Designing a nanobody against a CopG family regulator

The target, a CopG family transcriptional regulator from Gammaproteobacteria, or possibly one domain of it: MRISKTFLAISLLVANMAVSAESKPIDIVVHRSPTCTCCGKWLEHLKENNFNVEDIVTNDVQSIKDKYGVTREMASCHTAIVDGYVVEGHVPANDIKTLLKAKPKVVGIAVPGMVNGSPGMEMGETKDPYKVMSFDRENHAKVFNSYEGTQ

The starting binder, a nanobody of 122 residues: QVQLVETGGGLVQAGGSLRLSCAASGNISSILSMGWYRQAPGKQRELVAAIFSRGYIIYADSVQGRFTISRDNAKNAVYLQMNSLTPEDTAVYFCNALIDDDSSSWYGQHYWGQGTQVTVSS

In silico complex, binder last:
């Protein structure tokens, strides 16, 4: 009759080794005009999503679009370059990440024009629907992703 | 400065057809794209079809093969021929356009119509 009292519960203090899924920031260069007020909110959206943003303010955004093959149909207020791809306008950060994983043979992806409800363009209670388009220099475009609106 | 006006909505029996029209007017330098979205009761507005200035076309999967988008560049107009209609096609249909109206040097502006009701009875 002997009760052995010593179970040392060695709690393995496994140091919480939750490796952050965001280990390396994505470098992106953004060209925008000094008058593009919504661009600032889009840059913050990128920074919140593990992008390292170089913000280049220029009075000649059109020459940047021409240099990188942004067609008039795809054009928006700002033009960004990431890993050789064009990201035109208020593209959601997750679509940029999908682009960089898939590495399709395109010029890039765009949200053409300015769309209420796209990242950095959340104006009021309503959101307009929009598409993220992939495109080539000949303005052949395909739907890359879709976002529903509330109006 | 730009106005889109939709016409051609109405009530139709299942299996029937309708043709929607949308004309753009105002300060238009060029039309970069035009298309149709729809919003069913209690749902969000979704793309139906779009046509781009260089002629390529997008359809939602749900309408592919039943709907045909076309345009008349001289009239700044877009059309949606809707065939084999079902009650699930019941919605307000909105015209959308991306238009170069000279308000920006770098990108076009989006315009929306007020919508036209399409009702498909079973």

Residues are numbered sequentially along each chain, without an antibody numbering scheme. All structures and binding effects here are computed predictions; none is measured.

The site combines helices, strands and loops. In the starting model, the binder's CDR2 loop, which includes F52, R54 and Y56, lies against the target's helical E73 and M74 and the nearby M133, N139 and A141. In CDR3, D100 forms a salt bridge with target R72, W106 reaches target K65, and Y107 and H110 meet the target loops around S76 and G113. The binder's framework also takes part, touching target P129, K131 and the stretch from E148 to T150. Each mutant is made from the baseline, the best design so far, and compared with it.

1. If the binder is given F52G+Y107F, it is predicted to bind the target far worse than the starting design. In the baseline, binder F52 rests on target E73, M74 and M133, while binder Y107 lies against target A75, S76, C77, G113 and M114. The mutant gives up a whole ring at one position and a hydroxyl at the other, and it cannot be placed reliably on the target. Losing the ring is the larger chemical change, but the effects cannot be separated. Neither substitution is kept.

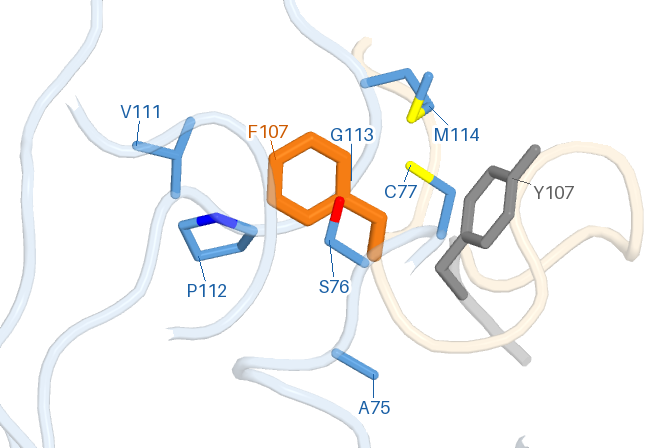
Y107F is overlaid on the baseline pose near target A75, S76, C77, G113 and M114, with the old side chain gray, the new one orange and the target's residues blue. Only one of the repeated predictions is pictured each time, with dashes for its possible hydrogen bonds; the text follows the consensus of the predictions, so the two can differ.

2. For Y56F, predicted binding deteriorates sharply relative to the baseline. Binder Y56 sits against target N139, H140 and A141 and makes hydrogen bonds to N139, including to its backbone. Phenylalanine keeps the ring but lacks the hydroxyl. The mutant has no trustworthy pose to inspect, yet so small a change suggests that the polar group matters here. Y56 stays.

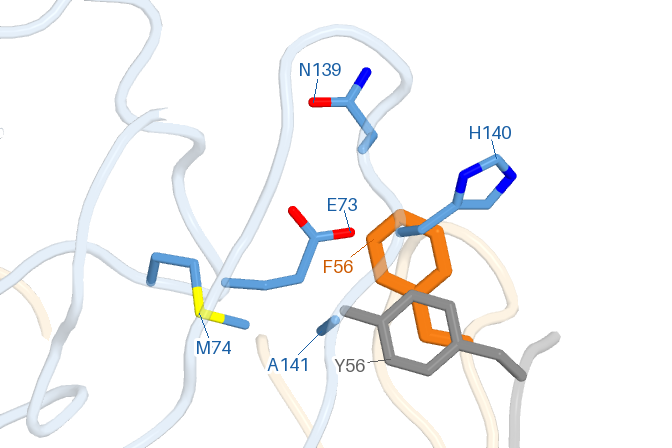
Y56F is shown beside target E73, M74, N139, H140 and A141.

3. The binder with Y107D+G108I is predicted to be a much weaker hit than the baseline. Binder Y107 spans the target loops around S76 and G113, while its neighbor G108 only grazes target G113 and M114. Aspartate replaces a broad ring with a short, charged group that is costly to bury, and isoleucine adds bulk where glycine lets CDR3 bend. Either could do harm, and the mutant's placement is too uncertain to say which. Both are dropped.

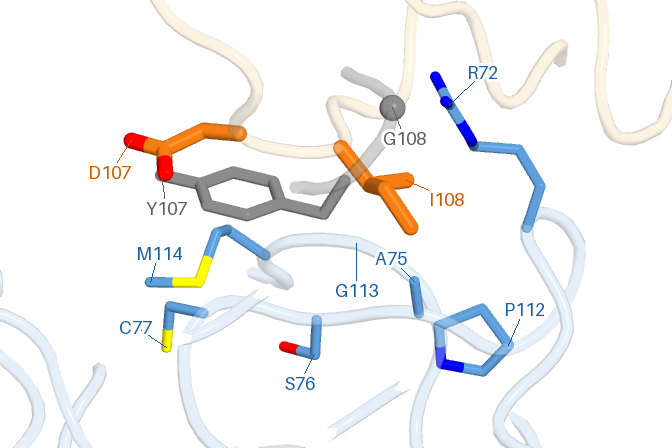
Y107D+G108I is laid onto the baseline pose, near target A75, S76, C77, G113 and M114.

4. Given Y56F+S103D, the binder is expected to hold the target far less well. Binder position 56 again loses the hydroxyl that can bond to target N139. Binder S103, in CDR3, has no lasting contact with the target, and no dependable pose shows what aspartate does in its place. Since Y56F alone already produces a large predicted loss, we learn only that S103D does not rescue it. The starting design remains the baseline.

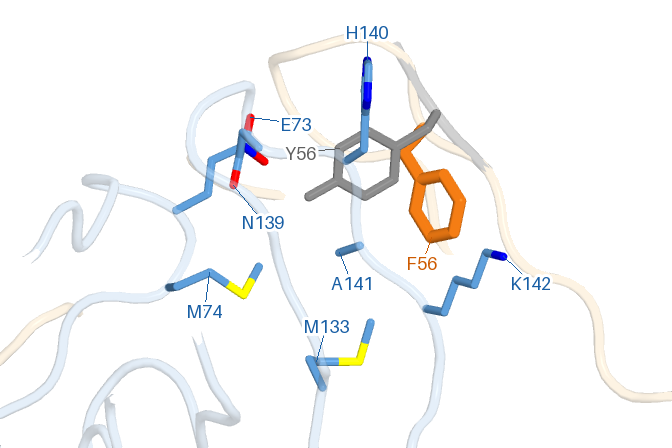
Y56F is superimposed on the baseline pose, with target M74, M133, N139, H140 and A141 around it.

5. With F52Y, computed binding improves over the baseline. The new binder tyrosine touches the same target residues as phenylalanine, namely E73, M74 and M133, while binder Y56 loses its contact with target H140. Aromatic rings generally sit well against methionine, and a hydroxyl may suit the polar edge of this patch. That is an inference, since no new hydrogen bond from the tyrosine appears to explain the gain. F52Y is carried forward.

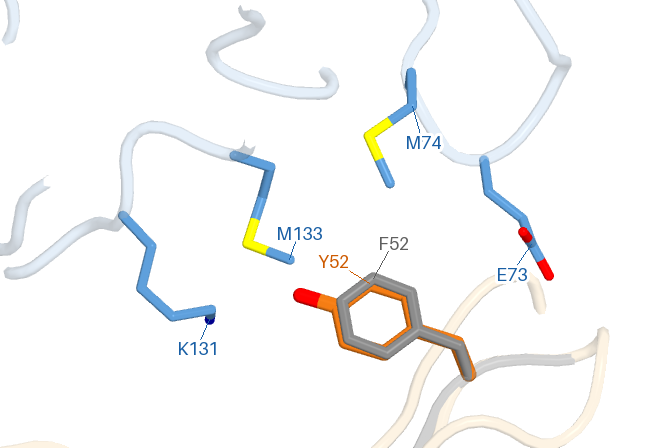
F52Y is shown among target E73, M74, K131 and M133.

6. The binder with Y107W is expected to be far weaker than the new baseline. The tryptophan still meets target A75, S76, C77, G113 and M114, and binder W106 gains a contact with target V61. Over in CDR2, however, binder R54 loses its contact with target T71 and its salt bridge with target E73. The larger ring may shift how the whole nanobody sits, so a substitution can keep its own neighbors and still disturb another loop. Y107 is retained.

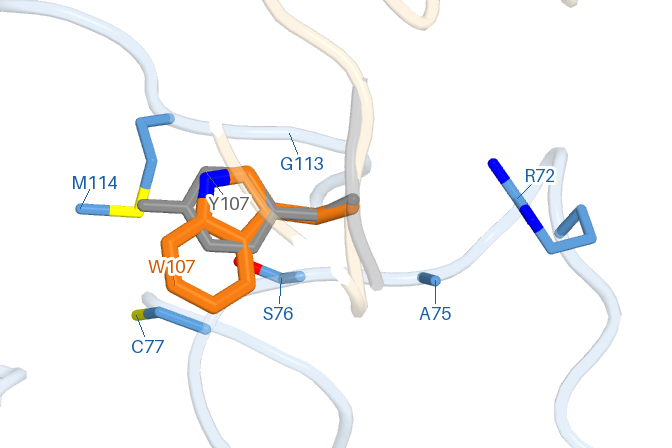
Y107W appears next to target R72, A75, S76, C77, G113 and M114.

7. If the binder receives Y107S, it is predicted to bind much worse. Serine has a hydroxyl, but it is too short to cover the target surface that binder Y107 occupies around S76 and M114, and no convincing pose emerges. With both a larger and a smaller side chain faring badly, this position appears to need something close to tyrosine's size and shape. The baseline is unchanged.

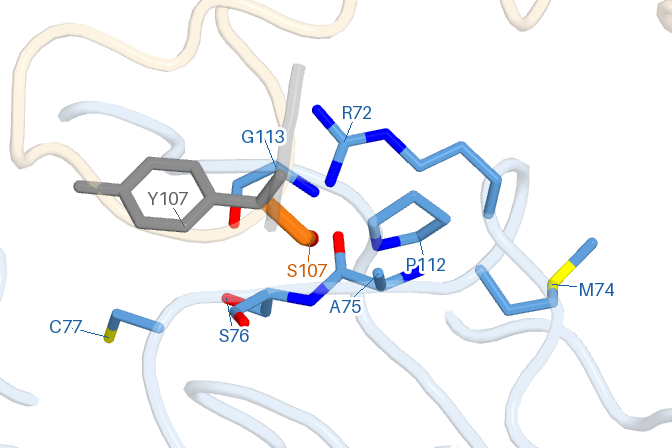
Y107S is laid onto the baseline pose beside target A75, S76, C77, P112 and G113.

8. For I58V+W106L, modelled binding improves relative to the baseline. In CDR2, binder I58 touches target M133 and V143, and the shorter valine keeps only V143. In CDR3, binder W106 lies against target S33, K65 and C77 and hydrogen-bonds to the C77 backbone. Leucine instead settles on V61, Q62 and K65 of a target helix, preserving the bond from its own backbone to target R72. Binder Y107 also loses contact with target A75. Leucine may fit the helix more neatly, but neither substitution is tested alone, so the credit belongs to the pair. Both join F52Y in the baseline.

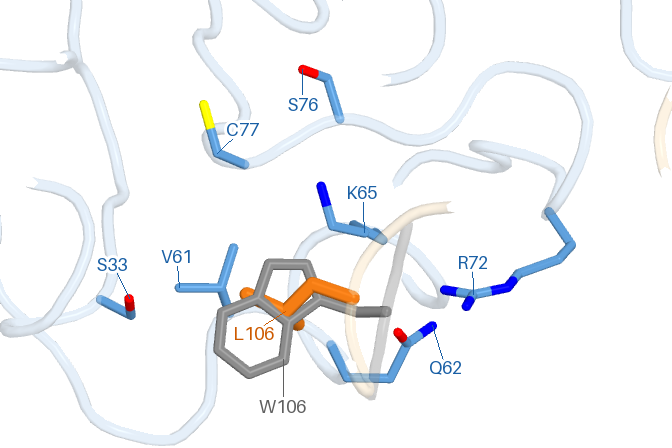
W106L is shown with target S33, V61, Q62, K65, R72 and C77.

9. The binder with L106G is a much weaker hit than the baseline in the prediction. Where leucine covers target V61, Q62 and K65, glycine merely brushes Q62 and A75. The backbones of binder residues 105 and 106 both lose their hydrogen bonds to target R72, although binder Y107 regains target A75. The leucine side chain probably helps hold this part of CDR3 in place as well as covering the helix. L106 stays.

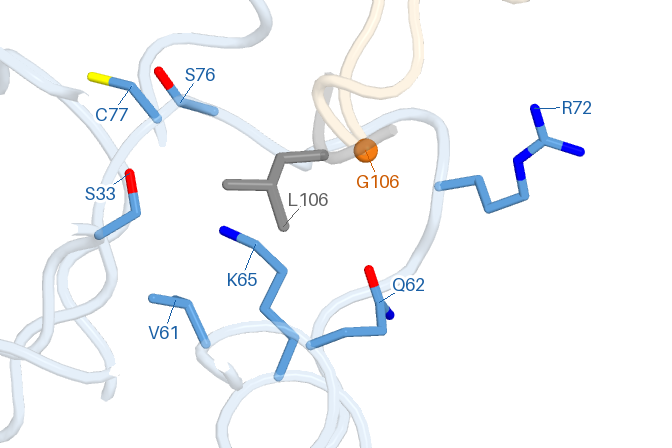
L106G is drawn near target V61, Q62, K65 and R72.

10. With D100H+H110V, the binder is expected to bind far worse. In the baseline CDR3, D100 pairs its negative charge with target R72, while H110 hydrogen-bonds to the backbone of target P112 and leans on V115. Histidine cannot supply that negative charge, and valine's side chain cannot make a hydrogen bond. The mutant has no reliable pose, and either loss or both could be responsible. The pair is discarded.

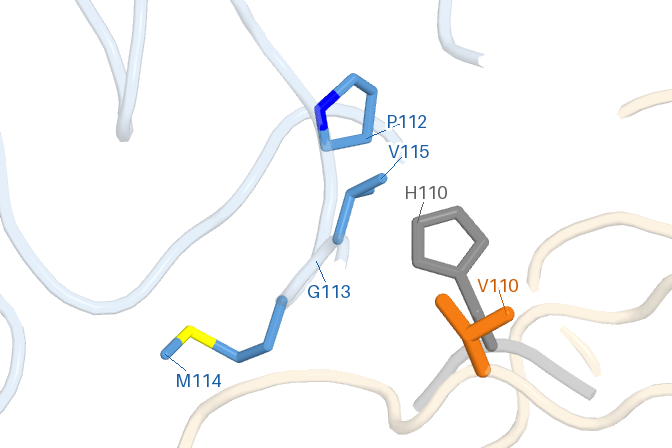
H110V is shown against target P112, G113, M114 and V115.

11. For R54Y, predicted binding falls far below the baseline. Binder R54 lies along target E73 and N139, bonding to E73 through its backbone and also hydrogen-bonding to N139. Tyrosine puts a rigid, neutral ring in place of a flexible, positive side chain beside a glutamate. Lost charge complementarity is a plausible cause, though the mutant's pose is too uncertain to confirm it. R54 is kept.

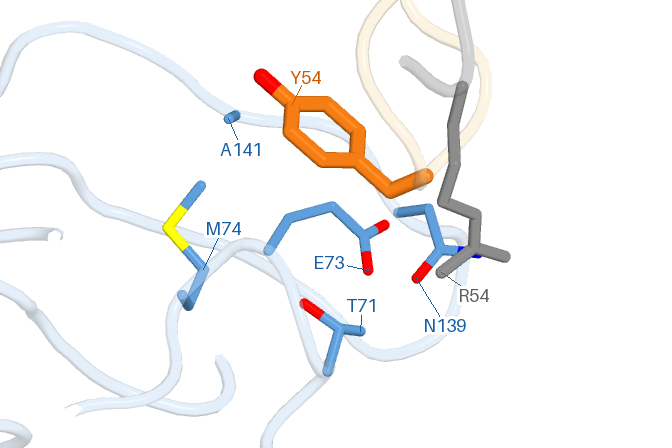
R54Y appears beside target T71, E73, M74, N139 and A141.

12. The binder with L106T is computed to be far weaker than the baseline. Threonine touches only target Q62, giving up V61, K65 and the backbone hydrogen bond to R72. Nearby, binder Y107 trades target G113 for A75, and binder H110 comes away from target V115. Read alongside glycine, this suggests that position 106 needs more nonpolar reach than a small side chain offers. The baseline stands.

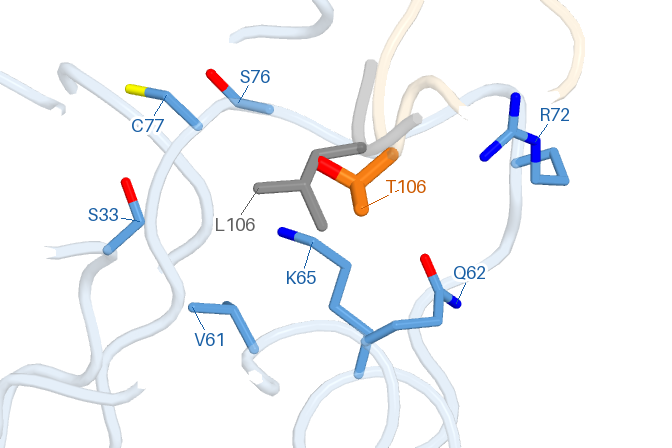
L106T is shown near target V61, Q62, K65 and R72.

13. If the binder is given R54A, it is predicted to bind the target much less well. Alanine could in principle keep the backbone hydrogen bond to target E73, but it has neither arginine's charge nor its polar reach toward target N139. No dependable pose is found. Because a small residue fares badly just as tyrosine does, the simplest inference is that arginine itself contributes, and it stays.

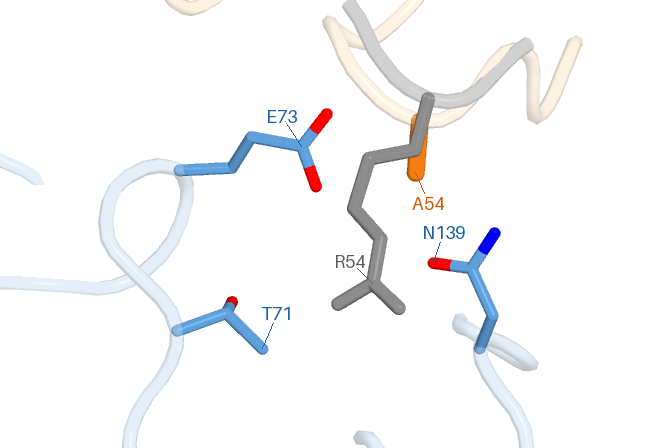
R54A is overlaid on the baseline pose next to target T71, E73 and N139.

14. With R54F+Y56F, expected binding deteriorates greatly. In the current baseline, binder Y56 touches target A141 and K142 and hydrogen-bonds to the A141 backbone, while binder R54 engages target E73 and N139. The phenylalanines remove side-chain hydrogen bonding from both positions, and the mutant cannot be placed with confidence. This agrees with the earlier results at 54 and 56, although it does not isolate R54F. Neither substitution is adopted.

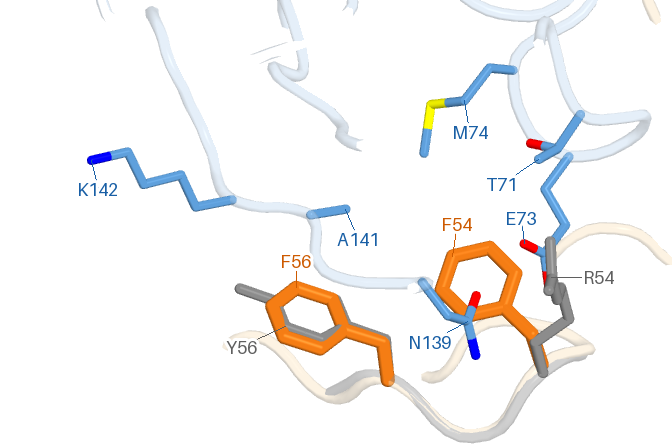
R54F+Y56F is superimposed on the baseline pose near target T71, E73, N139, A141 and K142.

15. The binder with Y52R is predicted to be a far weaker hit than the baseline. Binder Y52 covers target E73, M74 and M133. Arginine might seem a natural partner for the glutamate, but it offers the methionines a charged, flexible chain in place of an aromatic face. No reliable pose is available, so a preference for a ring is inferred from how much better phenylalanine and tyrosine fare. Y52 remains.

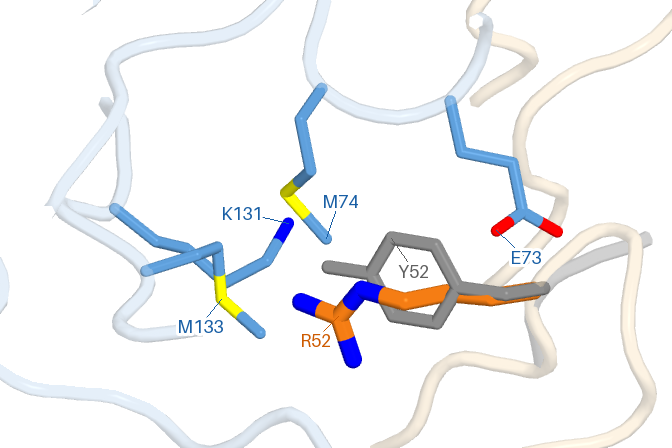
Y52R is laid onto the baseline pose among target E73, M74, K131 and M133.

16. Given S105P+L106W, the binder is predicted to bind worse than the baseline. Both binder positions keep their backbone hydrogen bonds to target R72. The returning tryptophan touches target V61 and Q62 but misses K65, and framework Q44 of the binder loses target G149. The decline is milder than with glycine or threonine at 106, which fits a need for nonpolar bulk there. Proline also restricts the loop, however, so tryptophan cannot be blamed alone. The pair is not kept.

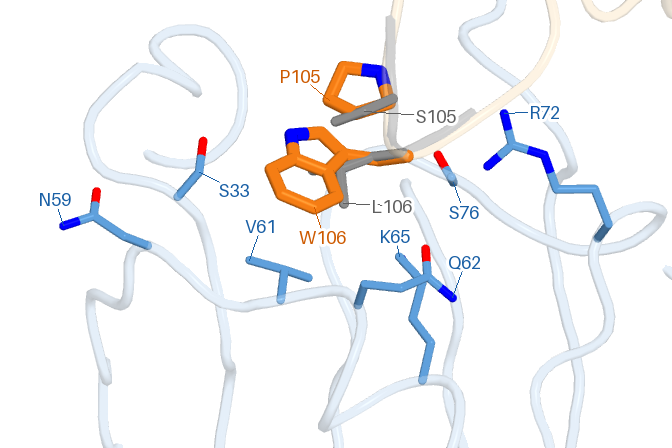
S105P+L106W is shown with target V61, Q62, K65, R72 and S76.

17. For Y56W, predicted binding improves relative to the baseline. Binder Y56 touches target A141 and K142 and bonds to the A141 backbone. Tryptophan spreads across target E73, M74, N139, H140 and A141, and the hydrogen bonding moves to N139, including its backbone. Binder Y52 gives up its contact with target M74. Like tyrosine and unlike phenylalanine, tryptophan carries a hydrogen-bond donor, and its larger ring system probably adds useful packing. Y56W is carried forward.

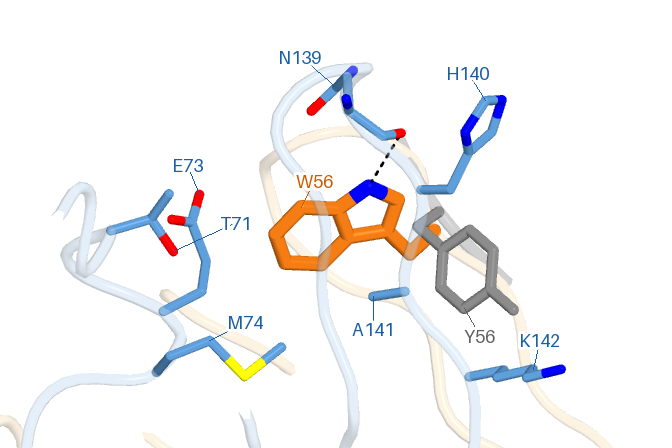
Y56W appears among target E73, M74, N139, H140, A141 and K142.

The best design overall carries F52Y+Y56W+I58V+W106L. It is predicted to bind far better than the starting nanobody, and its interface is modelled with confidence.

Its sequence: QVQLVETGGGLVQAGGSLRLSCAASGNISSILSMGWYRQAPGKQRELVAAIYSRGWIVYADSVQGRFTISRDNAKNAVYLQMNSLTPEDTAVYFCNALIDDDSSSLYGQHYWGQGTQVTVSS

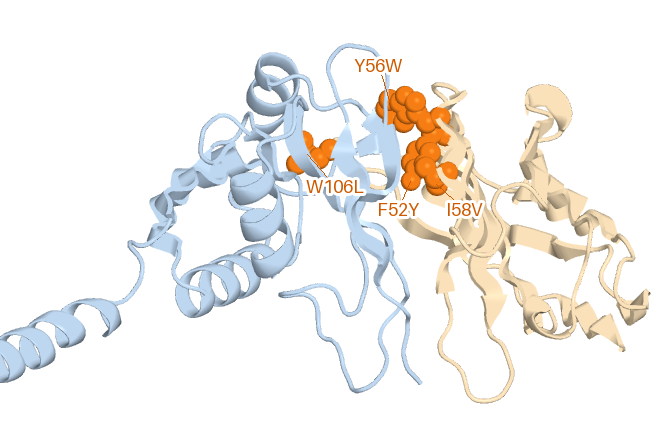
The whole final complex is shown with the target pale blue, the binder pale orange and the side chains that differ from the start as orange spheres.

What does this target want from a binder? In CDR2, the predictions favor aromatic rings that carry a polar group: tyrosine at 52 against target E73 and M133, and tryptophan at 56, where it covers target M74 and bonds to N139. Between them they favor arginine at 54, which forms a salt bridge with target E73 in the final model. Valine at 58 is accommodated against target V143, though its own contribution is unknown.

In CDR3, the predictions favor a sizeable nonpolar side chain at 106, with leucine in the best design resting on target V61, Q62 and K65, and tyrosine at 107 against target S76, C77, G113 and M114. The best design also holds target R72 through binder D100 and the backbone of 105 and 106, and keeps binder H110 bonded to target P112. D100 and H110 are tested only together, and the framework contacts are not tested at all.

The predictions argue against removing the ring at binder position 52, the arginine at 54 or the hydrogen-bond donor at 56, against shrinking 106 to glycine or threonine, and against making 107 either larger or much smaller. Added bulk has to suit its place: the same tyrosine-to-tryptophan substitution is favored at 56 and strongly disfavored at 107.